# Side-chain swaps in a minibinder against an RNA-binding protein

The binder covered a surface formed by β-strands and adjoining loops of its target, an RNA-binding protein, possibly a single domain of it. This surface offered an exposed strand edge, nonpolar and aromatic side chains, and an acidic loop.

Target sequence: MLVKDETKYCWVEDEVAGEPQDSIKEAIEDYLEYNKDSFGACDSDRGYLGENDIVSVRIGHPYHYVPEVDGERVIWNVCDYDLDDEIAEWSDDYMKDVKKEHIDELSEELTKVFQAWEKRHRYENIGYVVLGTKIYRIADYV

Starting 65-residue binder: GEEAVLVVRGGGDRGIVAASLDDDADADATLEYLMERAPGDSVPKNAAFIRKILEEALEILREEQ

All structures and outcomes here were computed, not measured, and real binding may differ. Each mutant was compared with the parent sequence, the best design at that point. Target residues are labelled as such; all others belong to the binder.

## Mutant 1

Arg37Lys, Phe49Ile and Glu56Phe left predicted affinity about the same and were not kept. In the second helix, Phe56 gave up a hydrogen bond to the target Leu2 backbone but lay against target Met1, Leu2 and Tyr65, while Ile49 retained the phenylalanine's partners. Lys37 added a salt bridge to target Glu15. Gains and losses may have cancelled.

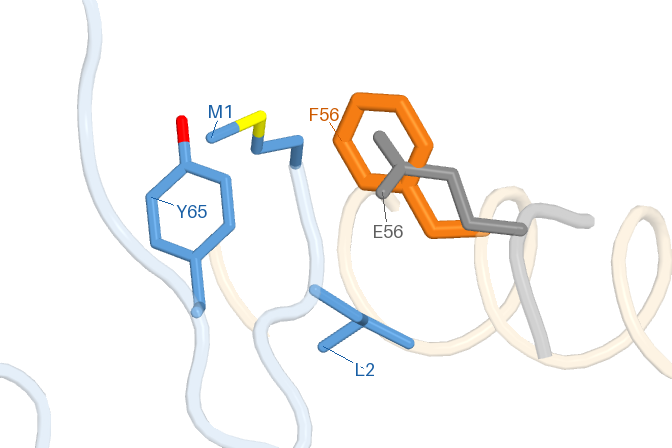
Glu56Phe, with the old side chain gray, the new one orange, and target Met1, Leu2 and Tyr65 blue. Dashes in these pictures mark polar contacts in a single prediction; only those that persist from model to model count as bonds in the text.

## Mutant 2

Glu3Met with Ala57Lys produced a large predicted loss, and the binder could not be placed reliably. Glu3 had formed a salt bridge with target Arg58, and Ala57, in the second helix, had nestled against target Val129 and Leu131. A long, charged lysine probably suited that nonpolar spot poorly, although either swap could have contributed.

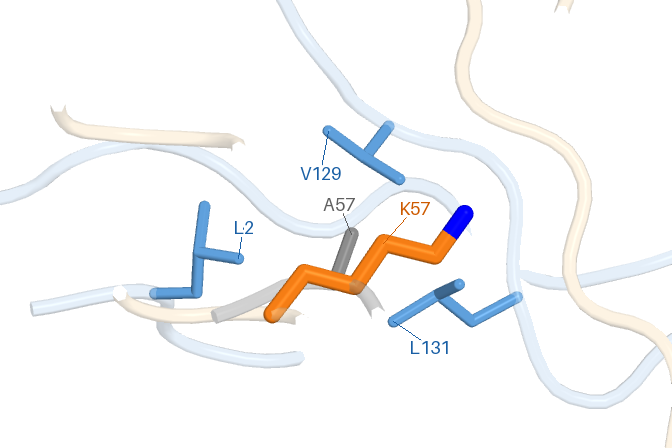
Ala57Lys beside target Leu2, Val129 and Leu131.

## Mutant 3

With Val5Glu and Ile60Phe, predicted affinity fell sharply. No dependable binding arrangement emerged. Val5, in the first strand, had touched target Val12 and Ala17, while Ile60 had fitted among target Leu2, Tyr63 and Leu131. Burying a carboxylate, crowding the helix with a ring, or both could explain the result.

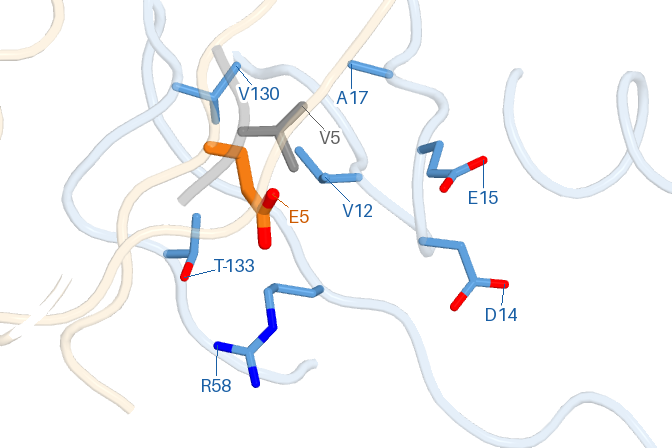
Val5Glu with nearby target residues, including Val12, Ala17 and Val130.

## Mutant 4

Arg37Met and Phe49Met came out level with the parent sequence in the prediction and were set aside. Position 37 still lacked a stable partner. Met49 covered target Tyr65 and Asn125 as phenylalanine had, suggesting, together with the earlier isoleucine, that this site did not require an aromatic ring.

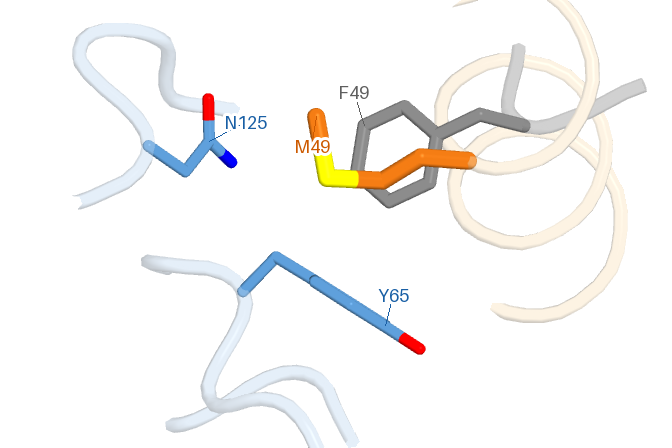
Phe49Met beside target Tyr65 and Asn125.

## Mutant 5

Ser20Arg and Ile53Val made little difference to predicted binding, so the parent sequence stood. In the second strand, Arg20 rested against target Asp14, replacing serine's hydrogen bond to that residue's backbone. The shorter Val53 still reached target Leu2 but lost target Tyr65.

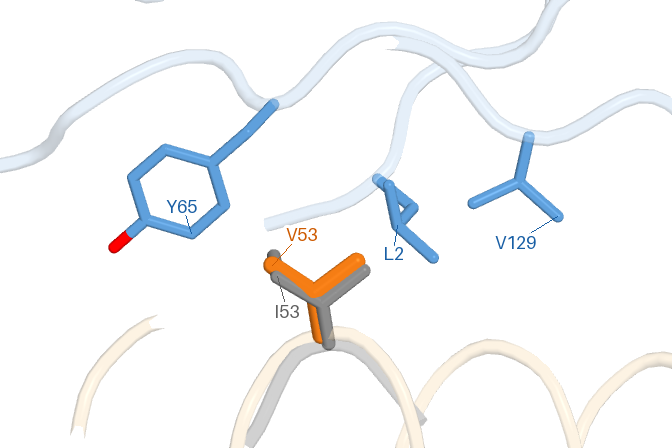
Ile53Val with target Leu2, Tyr65 and Val129.

## Mutant 6

The mutant carrying Ile53Leu, Glu56Gln and Ala57Glu was far inferior by the score. Its placement on the target was uncertain. The three original helix residues had together covered target Leu2, Tyr65, Val129 and Leu131. Charge and bulk at position 57 were again plausible causes, though not isolated.

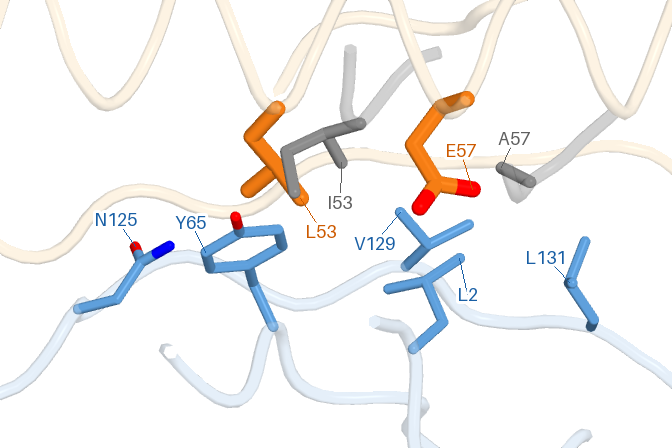
Ala57Glu and Ile53Leu near target Leu2, Tyr65, Val129 and Leu131.

## Mutant 7

Leu6Glu and Gly10Lys were predicted to weaken binding. Leu6, in the first strand, had leaned on target Val129; Glu6 found no lasting partner, and the binder sat differently. Loop position 10 made no consistent contact before or after, so losing the hydrophobic leucine seemed the likelier cause.

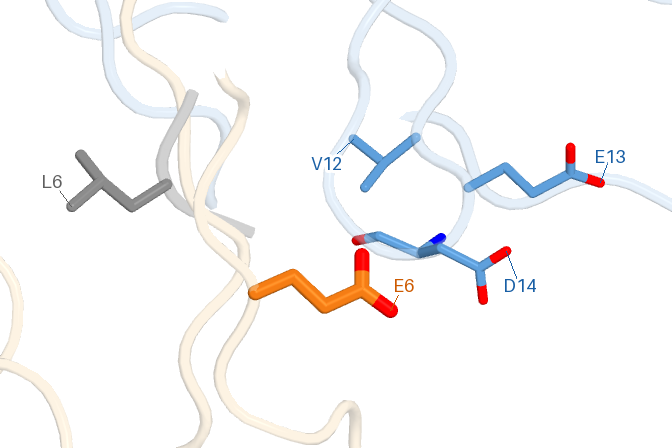
Leu6Glu near target Val12, Glu13 and Asp14, with the old binder overlaid on the new pose.

## Mutant 8

Glu3Tyr, Ala4Gly and Arg9Tyr brought a predicted gain, and all three entered the parent sequence. Tyr3 traded the salt bridge with target Arg58 for packing against target Val12, Asp14 and Arg58, plus a hydrogen bond to that aspartate's backbone. Gly4 only grazed target Leu131, where alanine had packed. Position 9 lost its salt bridge to target Glu19 and made no stable contact. Tyr3's broad ring and hydroxyl offered a plausible, unproven explanation.

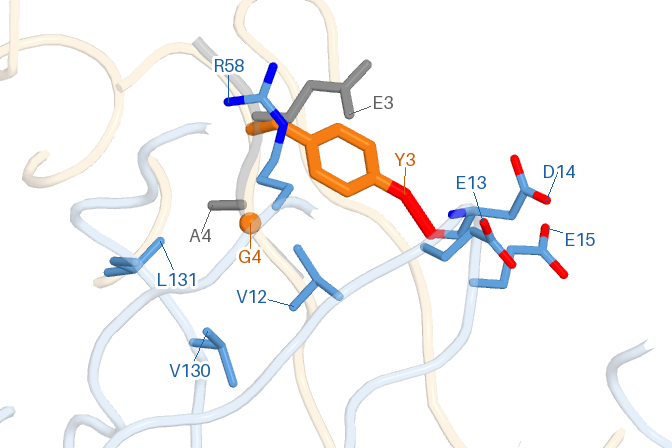
Glu3Tyr and Ala4Gly with target residues including Val12, Asp14, Arg58 and Leu131.

## Mutant 9

Gly4Tyr and Arg37His came out behind in the prediction. Tyr4 reached target Val129 and Leu131, but neighbouring Tyr3 lost its contact with target Val12 and its hydrogen bond to target Asp14. His37 surrendered only a marginal contact with target Glu15. The added ring may have cost its neighbour more than it contributed.

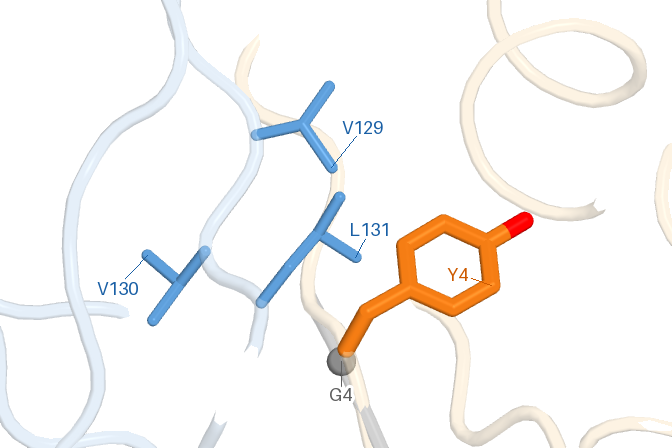
Gly4Tyr beside target Val129, Val130 and Leu131.

## Mutant 10

After Ile16Arg and Ile53Val, predicted affinity was essentially unchanged, and neither swap was retained. Ile16, in the second strand, had lacked a regular partner, whereas Arg16 hydrogen-bonded to target Tyr128 and the target Ala17 backbone. Val53 kept target Leu2 and Tyr65. The contacts did not explain why the extra bonds brought no benefit.

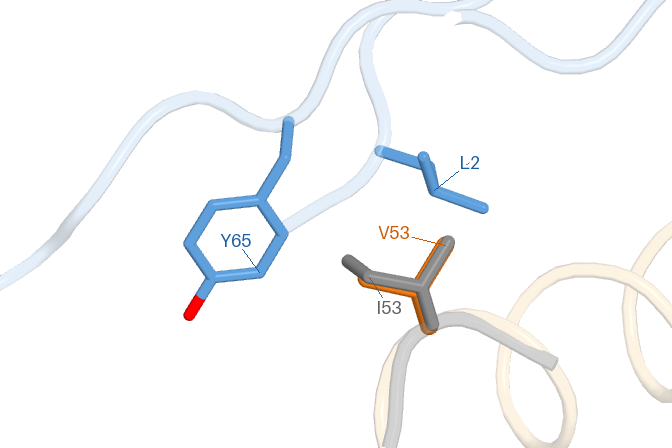
Ile53Val beside target Leu2 and Tyr65.

## Mutant 11

Gly11Asn and Ala57Phe were predicted to weaken binding greatly, leaving no trustworthy model of the complex. Gly11 had lain in a loop without steady contact, while Ala57 had abutted target Val129. Because phenylalanine is nonpolar, the result suggested that size alone could be a problem at position 57.

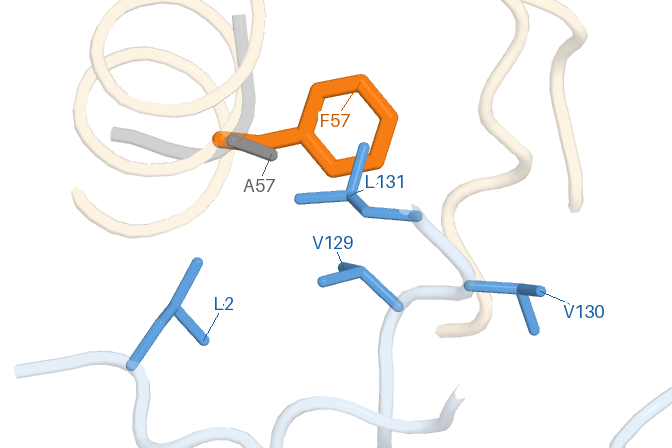
Ala57Phe among target Leu2, Val129, Val130 and Leu131.

## Mutant 12

Ile16Thr, Lys52Glu and Ala57Gln finished far behind in the prediction. The binder's position was again unresolved. Of the replaced residues, only Ala57 had packed appreciably against the target; Lys52 had merely brushed target Tyr65. Glutamine probably overfilled the alanine's space, although the other swaps could not be excluded.

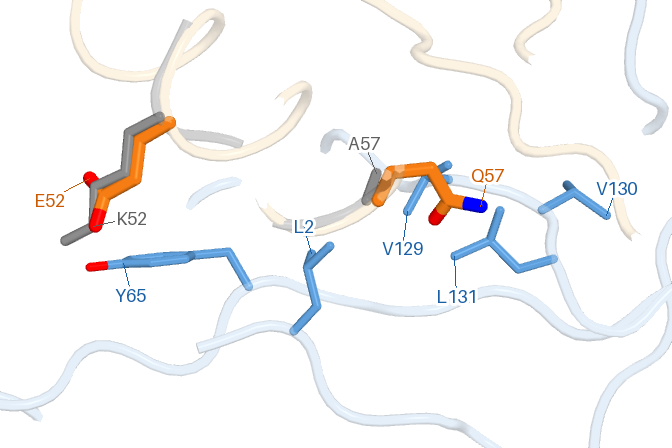
Ala57Gln and Lys52Glu, overlaid on the earlier design's pose, near target Tyr65, Val129 and Leu131.

## Mutant 13

Predicted affinity for the Ala57Val, Leu61Gln mutant fell. Val57 contacted target Val129 and Leu131, but polar Gln61 lost leucine's hold on the latter. The binder shifted, and Tyr3 came away from target Val12 and Arg58. Modest extra bulk, lost hydrophobic packing, or both may have unseated the helix.

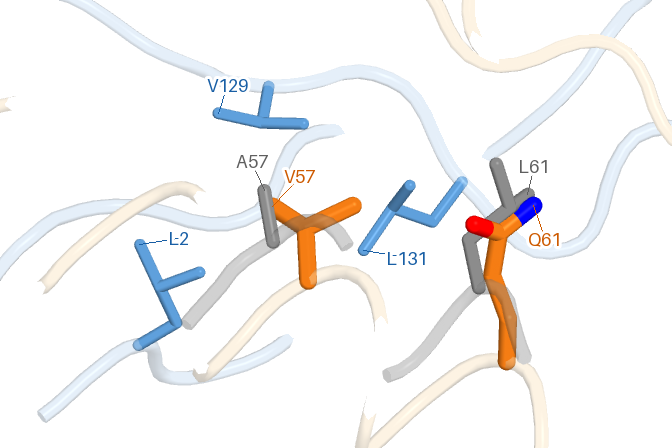
Ala57Val and Leu61Gln with target Leu2, Val129 and Leu131.

## Mutant 14

Tyr3Leu with Leu6Arg was inferior by the score. Leu3 kept none of tyrosine's contacts. In a shifted arrangement, Arg6 left target Val129 for target Ala17, Glu19 and Tyr128, forming a salt bridge with the glutamate. Val5 lost its backbone hydrogen bond to target Val130, so the new polar contacts apparently could not replace the original packing and strand pairing.

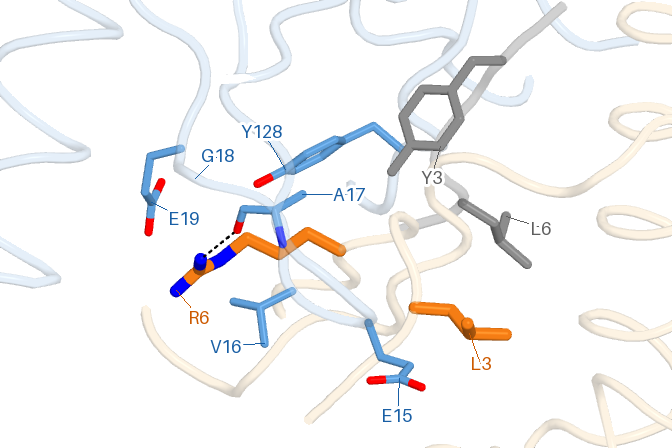
Tyr3Leu and Leu6Arg near target Ala17, Glu19 and Tyr128, with the old binder overlaid on the new pose.

## Mutant 15

Leu6Ile with Ile16Arg was superior by the score and became the parent sequence. Ile6 preserved the contact with target Val129, and its β-branched shape generally suits strands. Arg16 formed a salt bridge with target Glu19 and a hydrogen bond to target Tyr128. Since Arg16 had brought no gain alongside Val53, the benefit could have come from either swap or their combination.

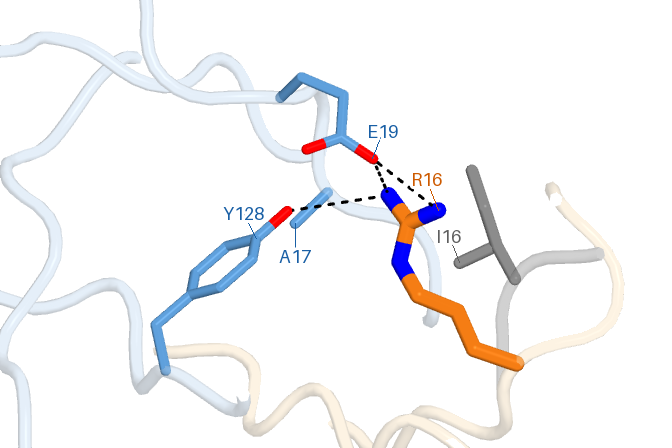
Ile16Arg beside target Ala17, Glu19 and Tyr128.

## Mutant 16

With Ser20Leu and Lys52Arg, predicted affinity rose, and both were carried forward. Ser20 had by now rested on target Glu15 alone; Leu20 spanned target Asp14 and Glu15, presumably covering their nonpolar atoms. Arg52, like lysine, scarcely reached target Tyr65. Elsewhere, Glu64 gained a hydrogen bond to target Tyr63, while Tyr3 and Tyr33 lost some packing. Neither swap was tested alone.

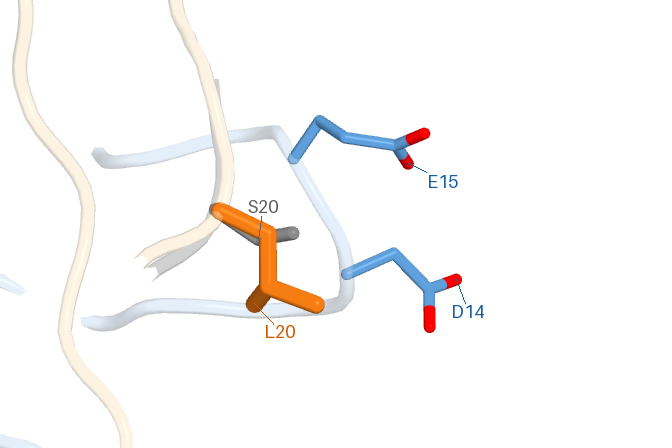
Ser20Leu beside target Asp14 and Glu15.

## Mutant 17

Gly1Ala, Val7Thr and Leu21Thr caused a large predicted loss. Val7 had both packed against target Tyr128 and paired with its backbone, whereas Thr7 only skimmed it. Tyr9 also lost a hydrogen bond it had acquired with target Glu19. Positions 1 and 21 had made only faint contacts, pointing tentatively to threonine's hydroxyl at position 7 disturbing the paired strand.

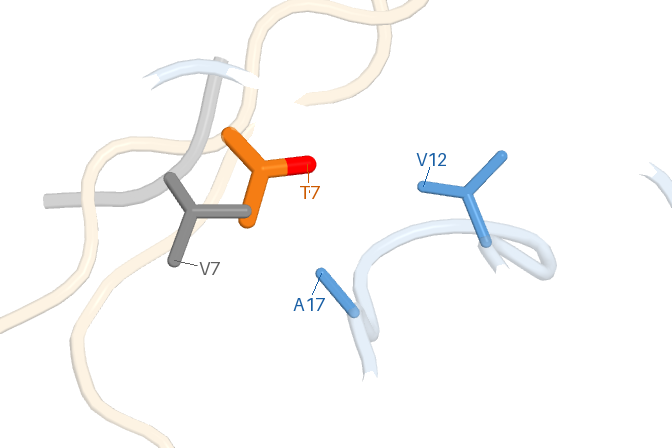
Val7Thr near target Val12 and Ala17, with the old binder overlaid on the new pose.

## The resulting design and the target's preferences

Mutant 16 was the best design overall, far ahead of the start in the prediction. It carried Glu3Tyr, Ala4Gly, Leu6Ile, Arg9Tyr, Ile16Arg, Ser20Leu and Lys52Arg.

Final sequence: GEYGVIVVYGGGDRGRVAALLDDDADADATLEYLMERAPGDSVPKNAAFIRRILEEALEILREEQ

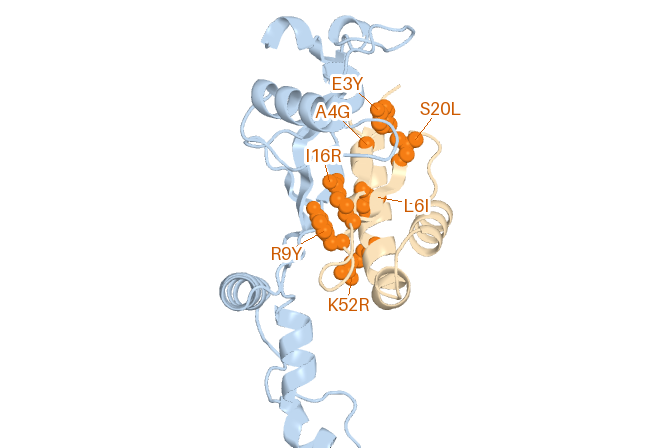
The final complex, with the target pale blue, the binder pale orange, and side chains differing from the start as orange spheres.

The predictions favored a nonpolar strand at binder positions 5 to 7, with valines pairing with the backbone of target Val130 and Tyr128, and Ile6 against target Val129. They also favored a close-fitting helix, with small Ala57 on target Val129 and hydrophobic Ile53, Ile60 and Leu61 covering target Leu2, Tyr63, Tyr65 and Leu131. Around this core, the preferred design placed Tyr3 against target Val12 and Arg58, hydrogen-bonding Tyr9 and positively charged Arg16 at target Glu19, and Leu20 over target Asp14 and Glu15. Positions 49 and 53 tolerated some other nonpolar side chains.

Although swaps were always made in combination, the predictions argued against charged or polar residues at positions 5 to 7, a bulky ring at 4, a polar residue at 61 and, most consistently, anything larger than alanine at 57.